# Building an Interface on an HMA Domain: An Antibody Fv, Step by Step

The target is an HMA domain-containing protein from Kriegella.

Target sequence: MVEVYRTNIRDERQADFLVKRLQEKYPTYKINFDLEDCDNILRVEGKELSAQTEHICGILEDFGFKAIILEDIPNEVSNGIE

Starting antibody, VH and VL, with residues numbered sequentially along each chain: VH: EVQLVESGGGLVQPGGSLRLSCVASGFTFSKYSMNWVRQAPGKGLEWLSYISRRGGTTYYADSVKGRFTISRDNAKNSMYLQMNSLRAEDTAVYYCVRDIVLLSDDPDDYDFQSWGQGTLVTVSS VL: DIVMTQSPLSLPVTPGEPASISCRSSQSFPSPMDKLLDWYLQKPGQSPQLLIYLLSYRASGVPDRFSGSGSGTDFTLKISRVEAEDVGVYYCMQGQEGRTFGQGTRLEIK

Every structure here is a computed model, and every verdict on binding comes from a predicted interface, not from a measurement.

## The first light-chain loop

We began in VL, in the first CDR loop, with S31K. This substitution traded a small polar serine for a long, positively charged lysine. The starting antibody was our working design, and its model gave no dependable placement on the target, so we could not say what S31 touched. Binding to the target was what we examined for the S31K variant, and the predicted result was parity with the working design. K31 had no reliable placement either, so the contacts offered no explanation. The starting antibody stayed as it was.

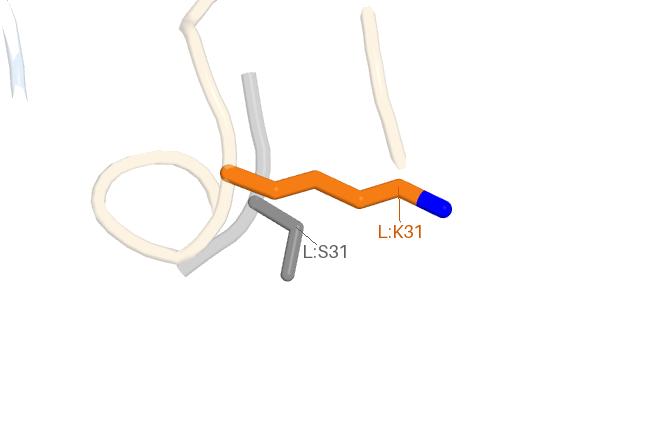
Close-up of VL S31K, with the old side chain gray and the new one orange; target residues would be blue, but none is close enough to be drawn. Dashes in these pictures mark polar contacts in a single prediction; the text goes by what most predictions agree on, which may be fewer bonds.

The second step stayed in that loop with VL D38S, which removed a negative charge and left a small polar side chain. Again, the model could not tell us what D38 touched. It did say that D38S weakened the predicted interface with the target. S38 could not be placed with confidence, so losing the acid may have mattered, but no contact showed how. We kept D38.

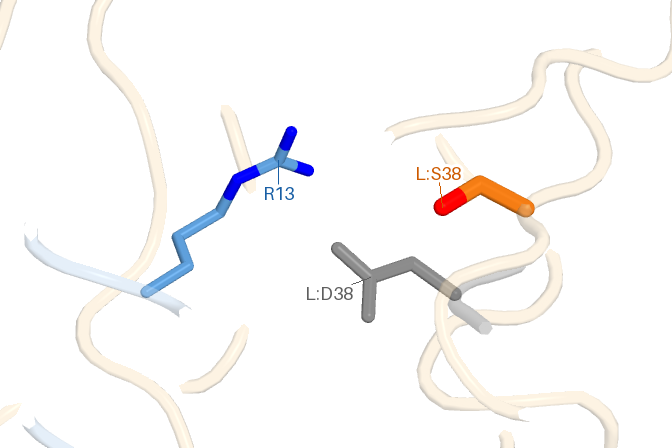
Close-up of VL D38S, with target residue R13 drawn.

Next came VL P32R. Proline is compact and rigid; arginine is long, flexible and positively charged. P32 had no dependable contacts to report. The predicted affinity class for P32R was unaltered. The new arginine came without a trustworthy placement too, so the model gave no reason for the tie. Proline stayed.

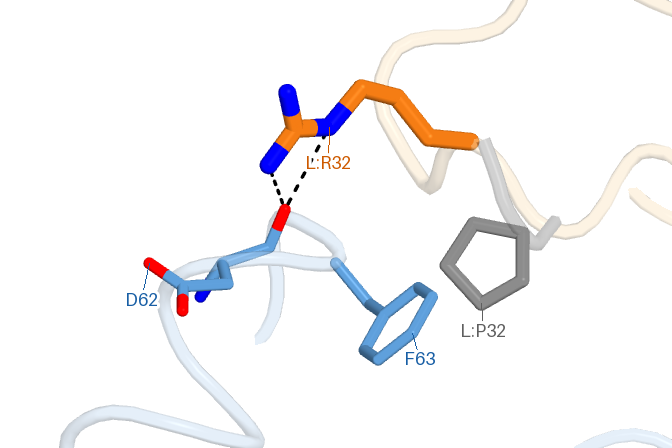
Close-up of VL P32R, with the old binder laid onto the new pose and target residues D62 and F63 drawn.

## The heavy chain's first two loops

We then crossed to VH, to the first CDR loop, and tried S33A. This substitution removes a hydroxyl and changes little else. The working design still had no reliable pose, so the role of S33 was unknown. With S33A in place, predicted binding stayed level. This time the model did show a contact, with A33 resting against the target's E12. A small side chain can sit there without its hydroxyl, it seems, but that contact brought no predicted advantage. S33 stayed.

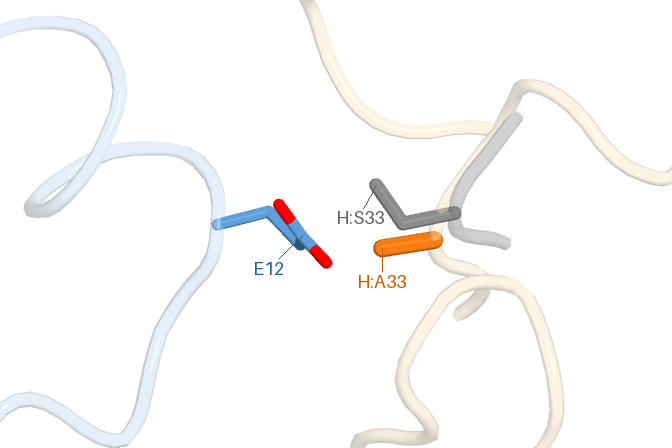
Close-up of VH S33A, with target residue E12 drawn.

In the second VH loop, the substitution was G56D. Glycine has no side chain, and aspartate adds a negatively charged one. What G56 did at the interface could not be read from the model. Binding was again what we examined for the G56D variant, and the predicted result was a loss relative to the working design. D56 had no dependable placement, so the contacts left the cause open. Glycine stayed.

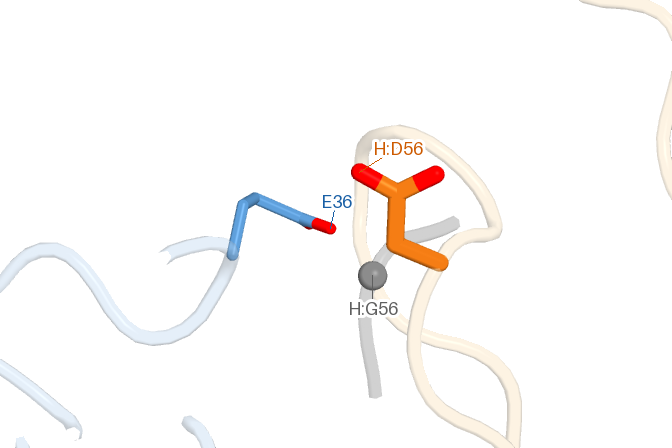
Close-up of VH G56D, with target residue E36 drawn.

## Light-chain position 36 and heavy-chain position 33

Back in the first VL loop, we tried L36F. Both side chains are greasy, but phenylalanine is aromatic and larger. L36, like its neighbors, had no contacts we could trust. The model said L36F strengthened the predicted interface with the target, and by a large margin. F36 now lay against R13, Q14 and F17 of the target. A likely reason is that the broader aromatic ring offers more surface to this patch, F17 in particular. L36F was carried forward, and the working design now had an interface we could read.

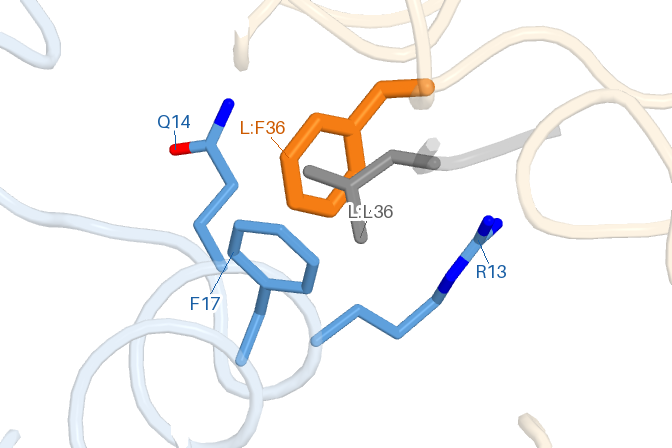
Close-up of VL L36F, with target residues R13, Q14 and F17 drawn.

With that new background, we returned to VH S33A. Now we could see the old residue at work: S33 sat against E12 of the target. The predicted affinity class for S33A was unaltered. A33 kept the contact with E12. Elsewhere, VH S52 now touched E12 and VH I100 touched R13, while VH D99 came near D11, a target residue of the same charge. The backbone hydrogen bond from VH R53 to E36 was gone. The serine hydroxyl probably contributes little here. The working design kept S33.

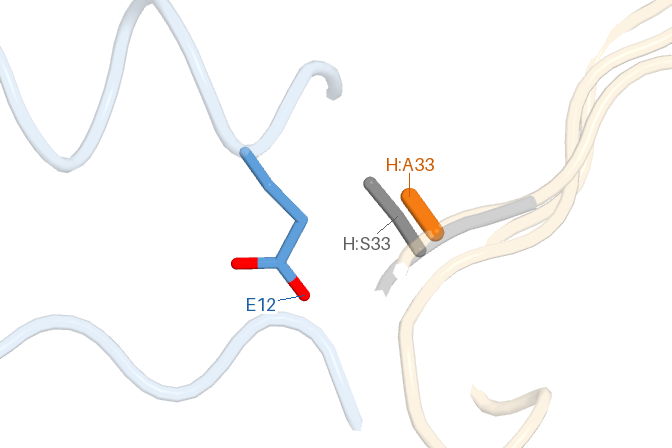
Close-up of VH S33A in the newer background, with target residue E12 drawn.

## The third loops of both chains

In the third VL loop, we tried R99H. R99 formed a salt bridge with the target's D11, although it also sat near R13, which carries the same charge. With R99H in place, predicted binding fell. H99 made only slight contact with D11. We also lost the contact between VL K35 and F17, and a backbone-to-backbone hydrogen bond between VH T57 and L35. The simplest inference is that histidine, shorter and more weakly charged, was a poor substitute for arginine opposite an acid. R99 stayed.

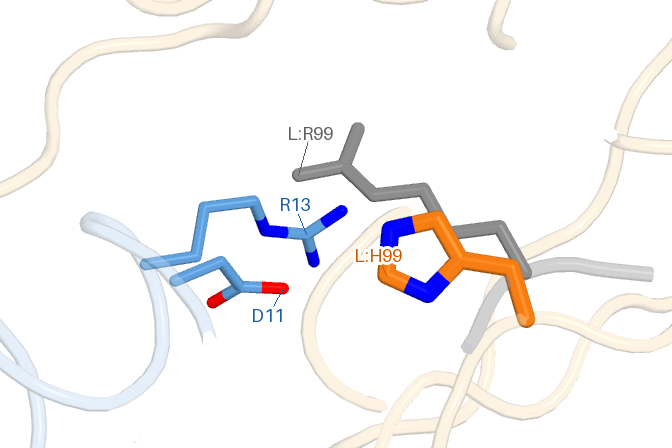
Close-up of VL R99H, with target residues D11 and R13 drawn.

In the third VH loop, the substitution was L103G, which strips away a whole greasy side chain. L103 lay against D16, V19 and K20, and its backbone made a hydrogen bond to D16. Binding was what we examined for the L103G variant, and the predicted result was parity with the working design. That is surprising, because G103 held no lasting contact with the target, and VH T57 also lost its contacts with L35. The contacts don't explain the tie. They do warn us that a contact in a model is not automatically one that counts. L103 stayed.

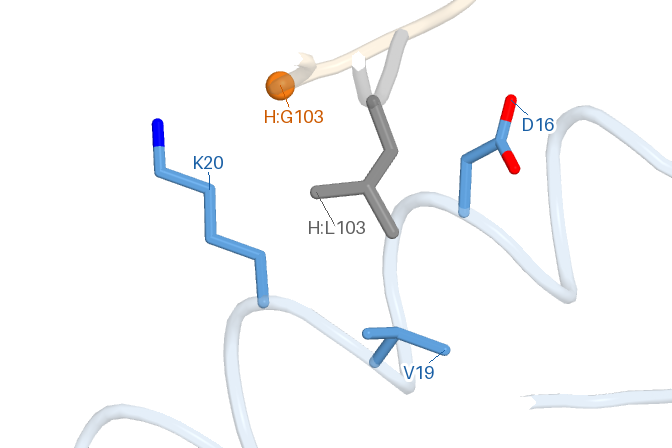
Close-up of VH L103G, with target residues D16, V19 and K20 drawn.

## Light-chain loop one and heavy-chain loop two

We went back to VL position 31 with S31T, which adds just one methyl group. S31 made only a glancing contact with the target's D62. The model said S31T weakened the predicted interface with the target. T31 grazed F63 instead. The larger changes were in VH: Y50 lost both its contact with D11 and its side-chain hydrogen bond to the backbone of E12, and T57 came away from R10. Why so small a substitution went with those losses is not clear from the model. Serine stayed.

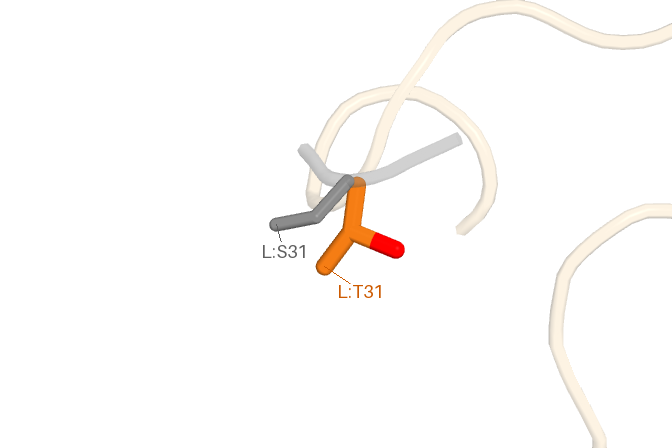
Close-up of VL S31T, with no target residue close enough to be drawn.

In the second VH loop, we tried S52G. S52 made a hydrogen bond to the target's E36, and glycine has no side chain with which to replace it. The predicted affinity class for S52G was compromised, and severely. The model no longer placed G52 dependably against the target. Losing that polar partner for E36 is a plausible cause. S52 stayed.

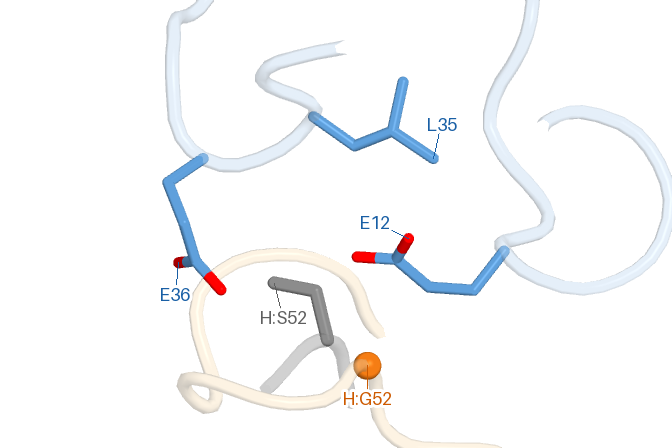
Close-up of VH S52G, with target residues E12, L35 and E36 drawn.

Then VL P32M, a longer, more flexible greasy side chain in place of proline. P32 touched both F17 and F63 of the target. With P32M in place, predicted binding fell. M32 kept F63 but lost F17. VL F36 picked up a contact with F65, while VH T57 lost its contacts with R10 and L35. Methionine's extra length evidently did not secure both phenylalanines, which may be part of the cost. Proline stayed.

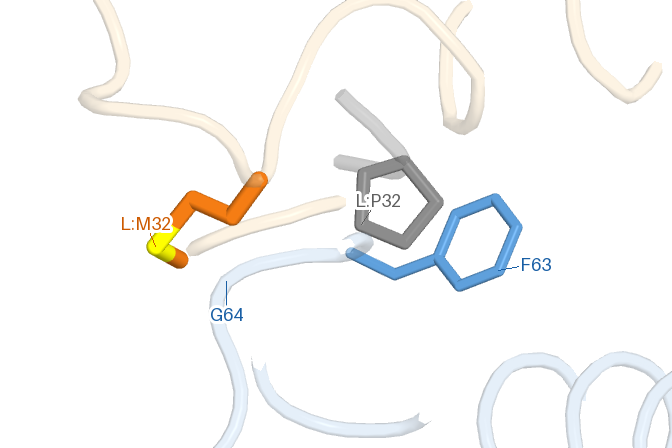
Close-up of VL P32M, with the old binder laid onto the new pose and target residues F63 and G64 drawn.

## Light-chain loop three and the heavy-chain loops

In the third VL loop, the substitution was G95F, an aromatic ring where there had been no side chain. G95 made a backbone hydrogen bond to the target's Q14. Binding was what we examined for the G95F variant, and the predicted result was a clear gain over the working design. F95 kept the backbone hydrogen bond and added contact with R13 and Q14. In VH, T58 gained a backbone hydrogen bond to R10, and D99 and I100 now met R13. Some contacts went the other way: VH L102 left R13, VL P32 left F17 and VL M33 left F65. The new aromatic surface probably helped. G95F joined L36F in the working design.

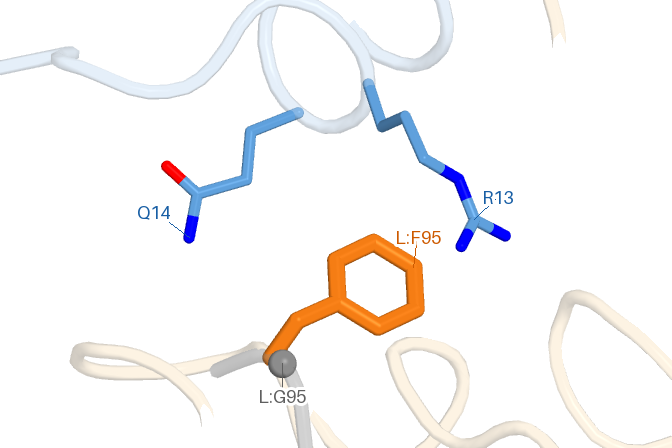
Close-up of VL G95F, with target residues R13 and Q14 drawn.

At VH position 33, we next tried S33R, replacing a small side chain with a long, positive one. S33 still rested against E12, an acid, so arginine might look like a natural partner. The model said S33R weakened the predicted interface with the target. R33 touched E12 but formed no salt bridge with it. Meanwhile Y50 lost D11, R53 lost its salt bridge with D16, and T57 lost R10. Arginine's size may have disturbed these neighbors. S33 stayed.

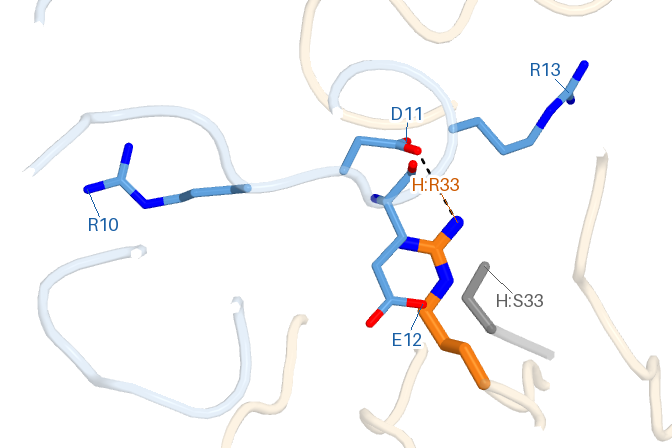
Close-up of VH S33R, with target residues R10, D11, E12 and R13 drawn.

At VH position 56, we tried G56L, a bulky greasy side chain this time. G56 made a backbone hydrogen bond to E36. The predicted affinity class for G56L was compromised. L56 kept that hydrogen bond and its side chain also touched E36, but Y50 lost D11, and T57 lost both R10 and its hydrogen bond to N40. A greasy side chain gains little from a charged glutamate, and its bulk may have been unwelcome. Glycine stayed.

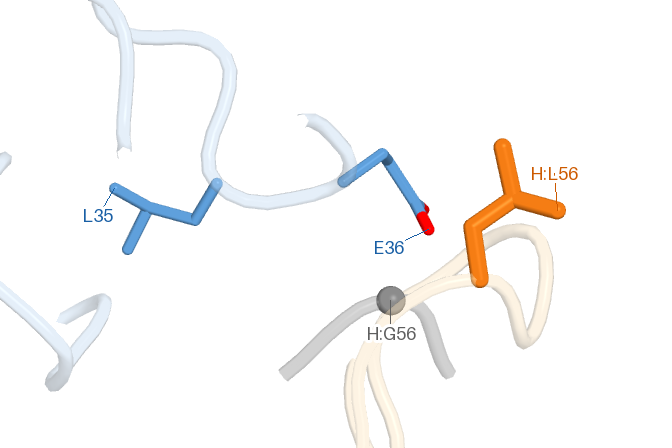
Close-up of VH G56L, with target residues L35 and E36 drawn.

## Position 31 and position 33, revisited

We repeated VL S31K, now alongside F36 and F95. In this background, S31 made no lasting contact with the target. With S31K in place, predicted binding rose clearly. K31 lay against D62 and F63, and its neighbor P30 also reached F63, though M33 let go of it. Lysine's positive charge near the acidic D62 is a reasonable explanation. S31K was carried forward with the other two substitutions.

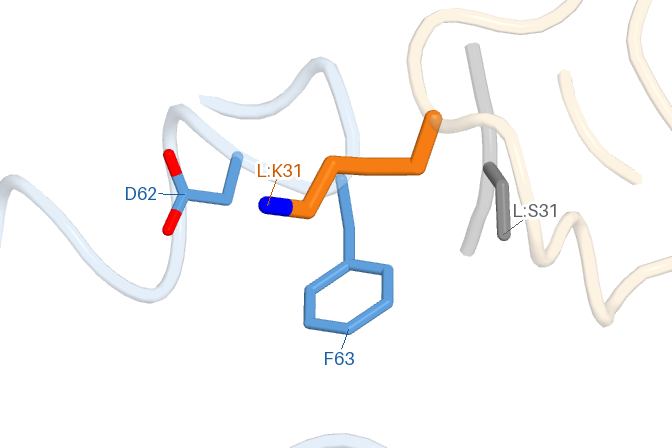
Close-up of VL S31K in the newer background, with target residues D62 and F63 drawn.

We also repeated VH S33R in this newest working design, where S33 still sat against E12. Binding was what we examined for the S33R variant, and the predicted result was a large loss relative to the working design. Here R33 did form a salt bridge with E12, but it also crowded R13, which has the same charge. Y50 lost D11 and its hydrogen bond to the backbone of E12, and T57 lost R10. The new salt bridge apparently did not pay for the disruption. S33 stayed.

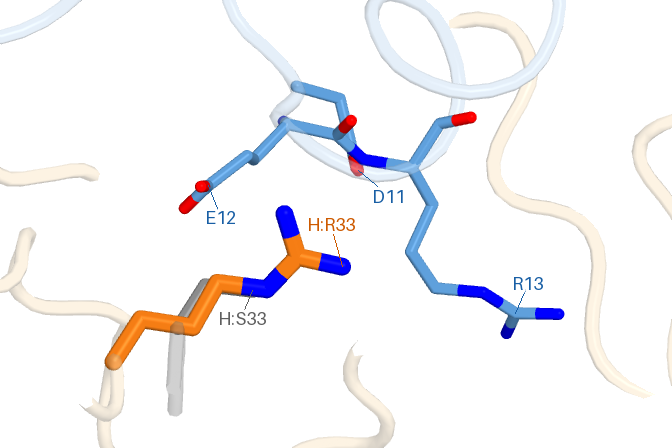
Close-up of VH S33R in the newest background, with target residues D11, E12 and R13 drawn.

The best design overall therefore carries three substitutions, all in VL: S31K, L36F and G95F. Its predicted binding is far better than that of the starting antibody, although the modelled interface earns only moderate confidence.

Final antibody, VH and VL: VH: EVQLVESGGGLVQPGGSLRLSCVASGFTFSKYSMNWVRQAPGKGLEWLSYISRRGGTTYYADSVKGRFTISRDNAKNSMYLQMNSLRAEDTAVYYCVRDIVLLSDDPDDYDFQSWGQGTLVTVSS VL: DIVMTQSPLSLPVTPGEPASISCRSSQSFPKPMDKFLDWYLQKPGQSPQLLIYLLSYRASGVPDRFSGSGSGTDFTLKISRVEAEDVGVYYCMQFQEGRTFGQGTRLEIK

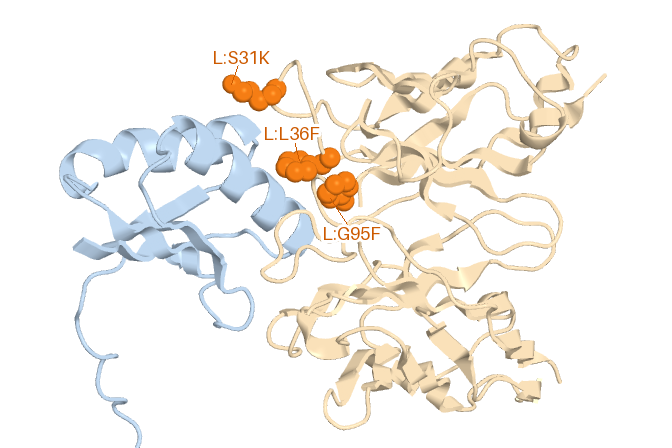
The whole final complex, with the target pale blue, the binder pale orange and the side chains that differ from the start shown as orange spheres.

## What this target wants from a binder

The predictions favor aromatic side chains at VL 36 and 95. In the final model, F36 meets Q14, F17 and F65, while F95 covers R13 and Q14.

They also favor matching the target's charges. At VL 99, arginine faces D11, and histidine was predicted to be weaker. At VL 38, aspartate pairs with R13 in the final model; serine did worse there, though only in the unplaced starting design. At VL 31, lysine near D62 and F63 helped once F36 and F95 were present, but made no difference in the starting antibody, and threonine did worse. In VH, R53 bridges E12 and D16, and R54 bridges D34, although neither arginine was tested.

The second VH loop needs small residues at two places. Serine at 52 reaches E36, and glycine there was costly. Glycine at 56 offers its backbone to E36, and both aspartate and leucine were predicted to be worse.

VH 33 should stay small: alanine matched serine twice, and arginine lost twice, even with a salt bridge to E12. At VL 32, proline looks safer than methionine, while arginine was tested only in the starting antibody, where it tied. Leucine at VH 103 looks expendable, since glycine tied, though that was before F95 and K31 arrived.

Finally, watch VH Y50 and T57. Contact between T57 and R10 disappeared in several of the weaker variants, often together with contact between Y50 and D11. That is an association, not a proven cause, but the predictions favor leaving this corner undisturbed.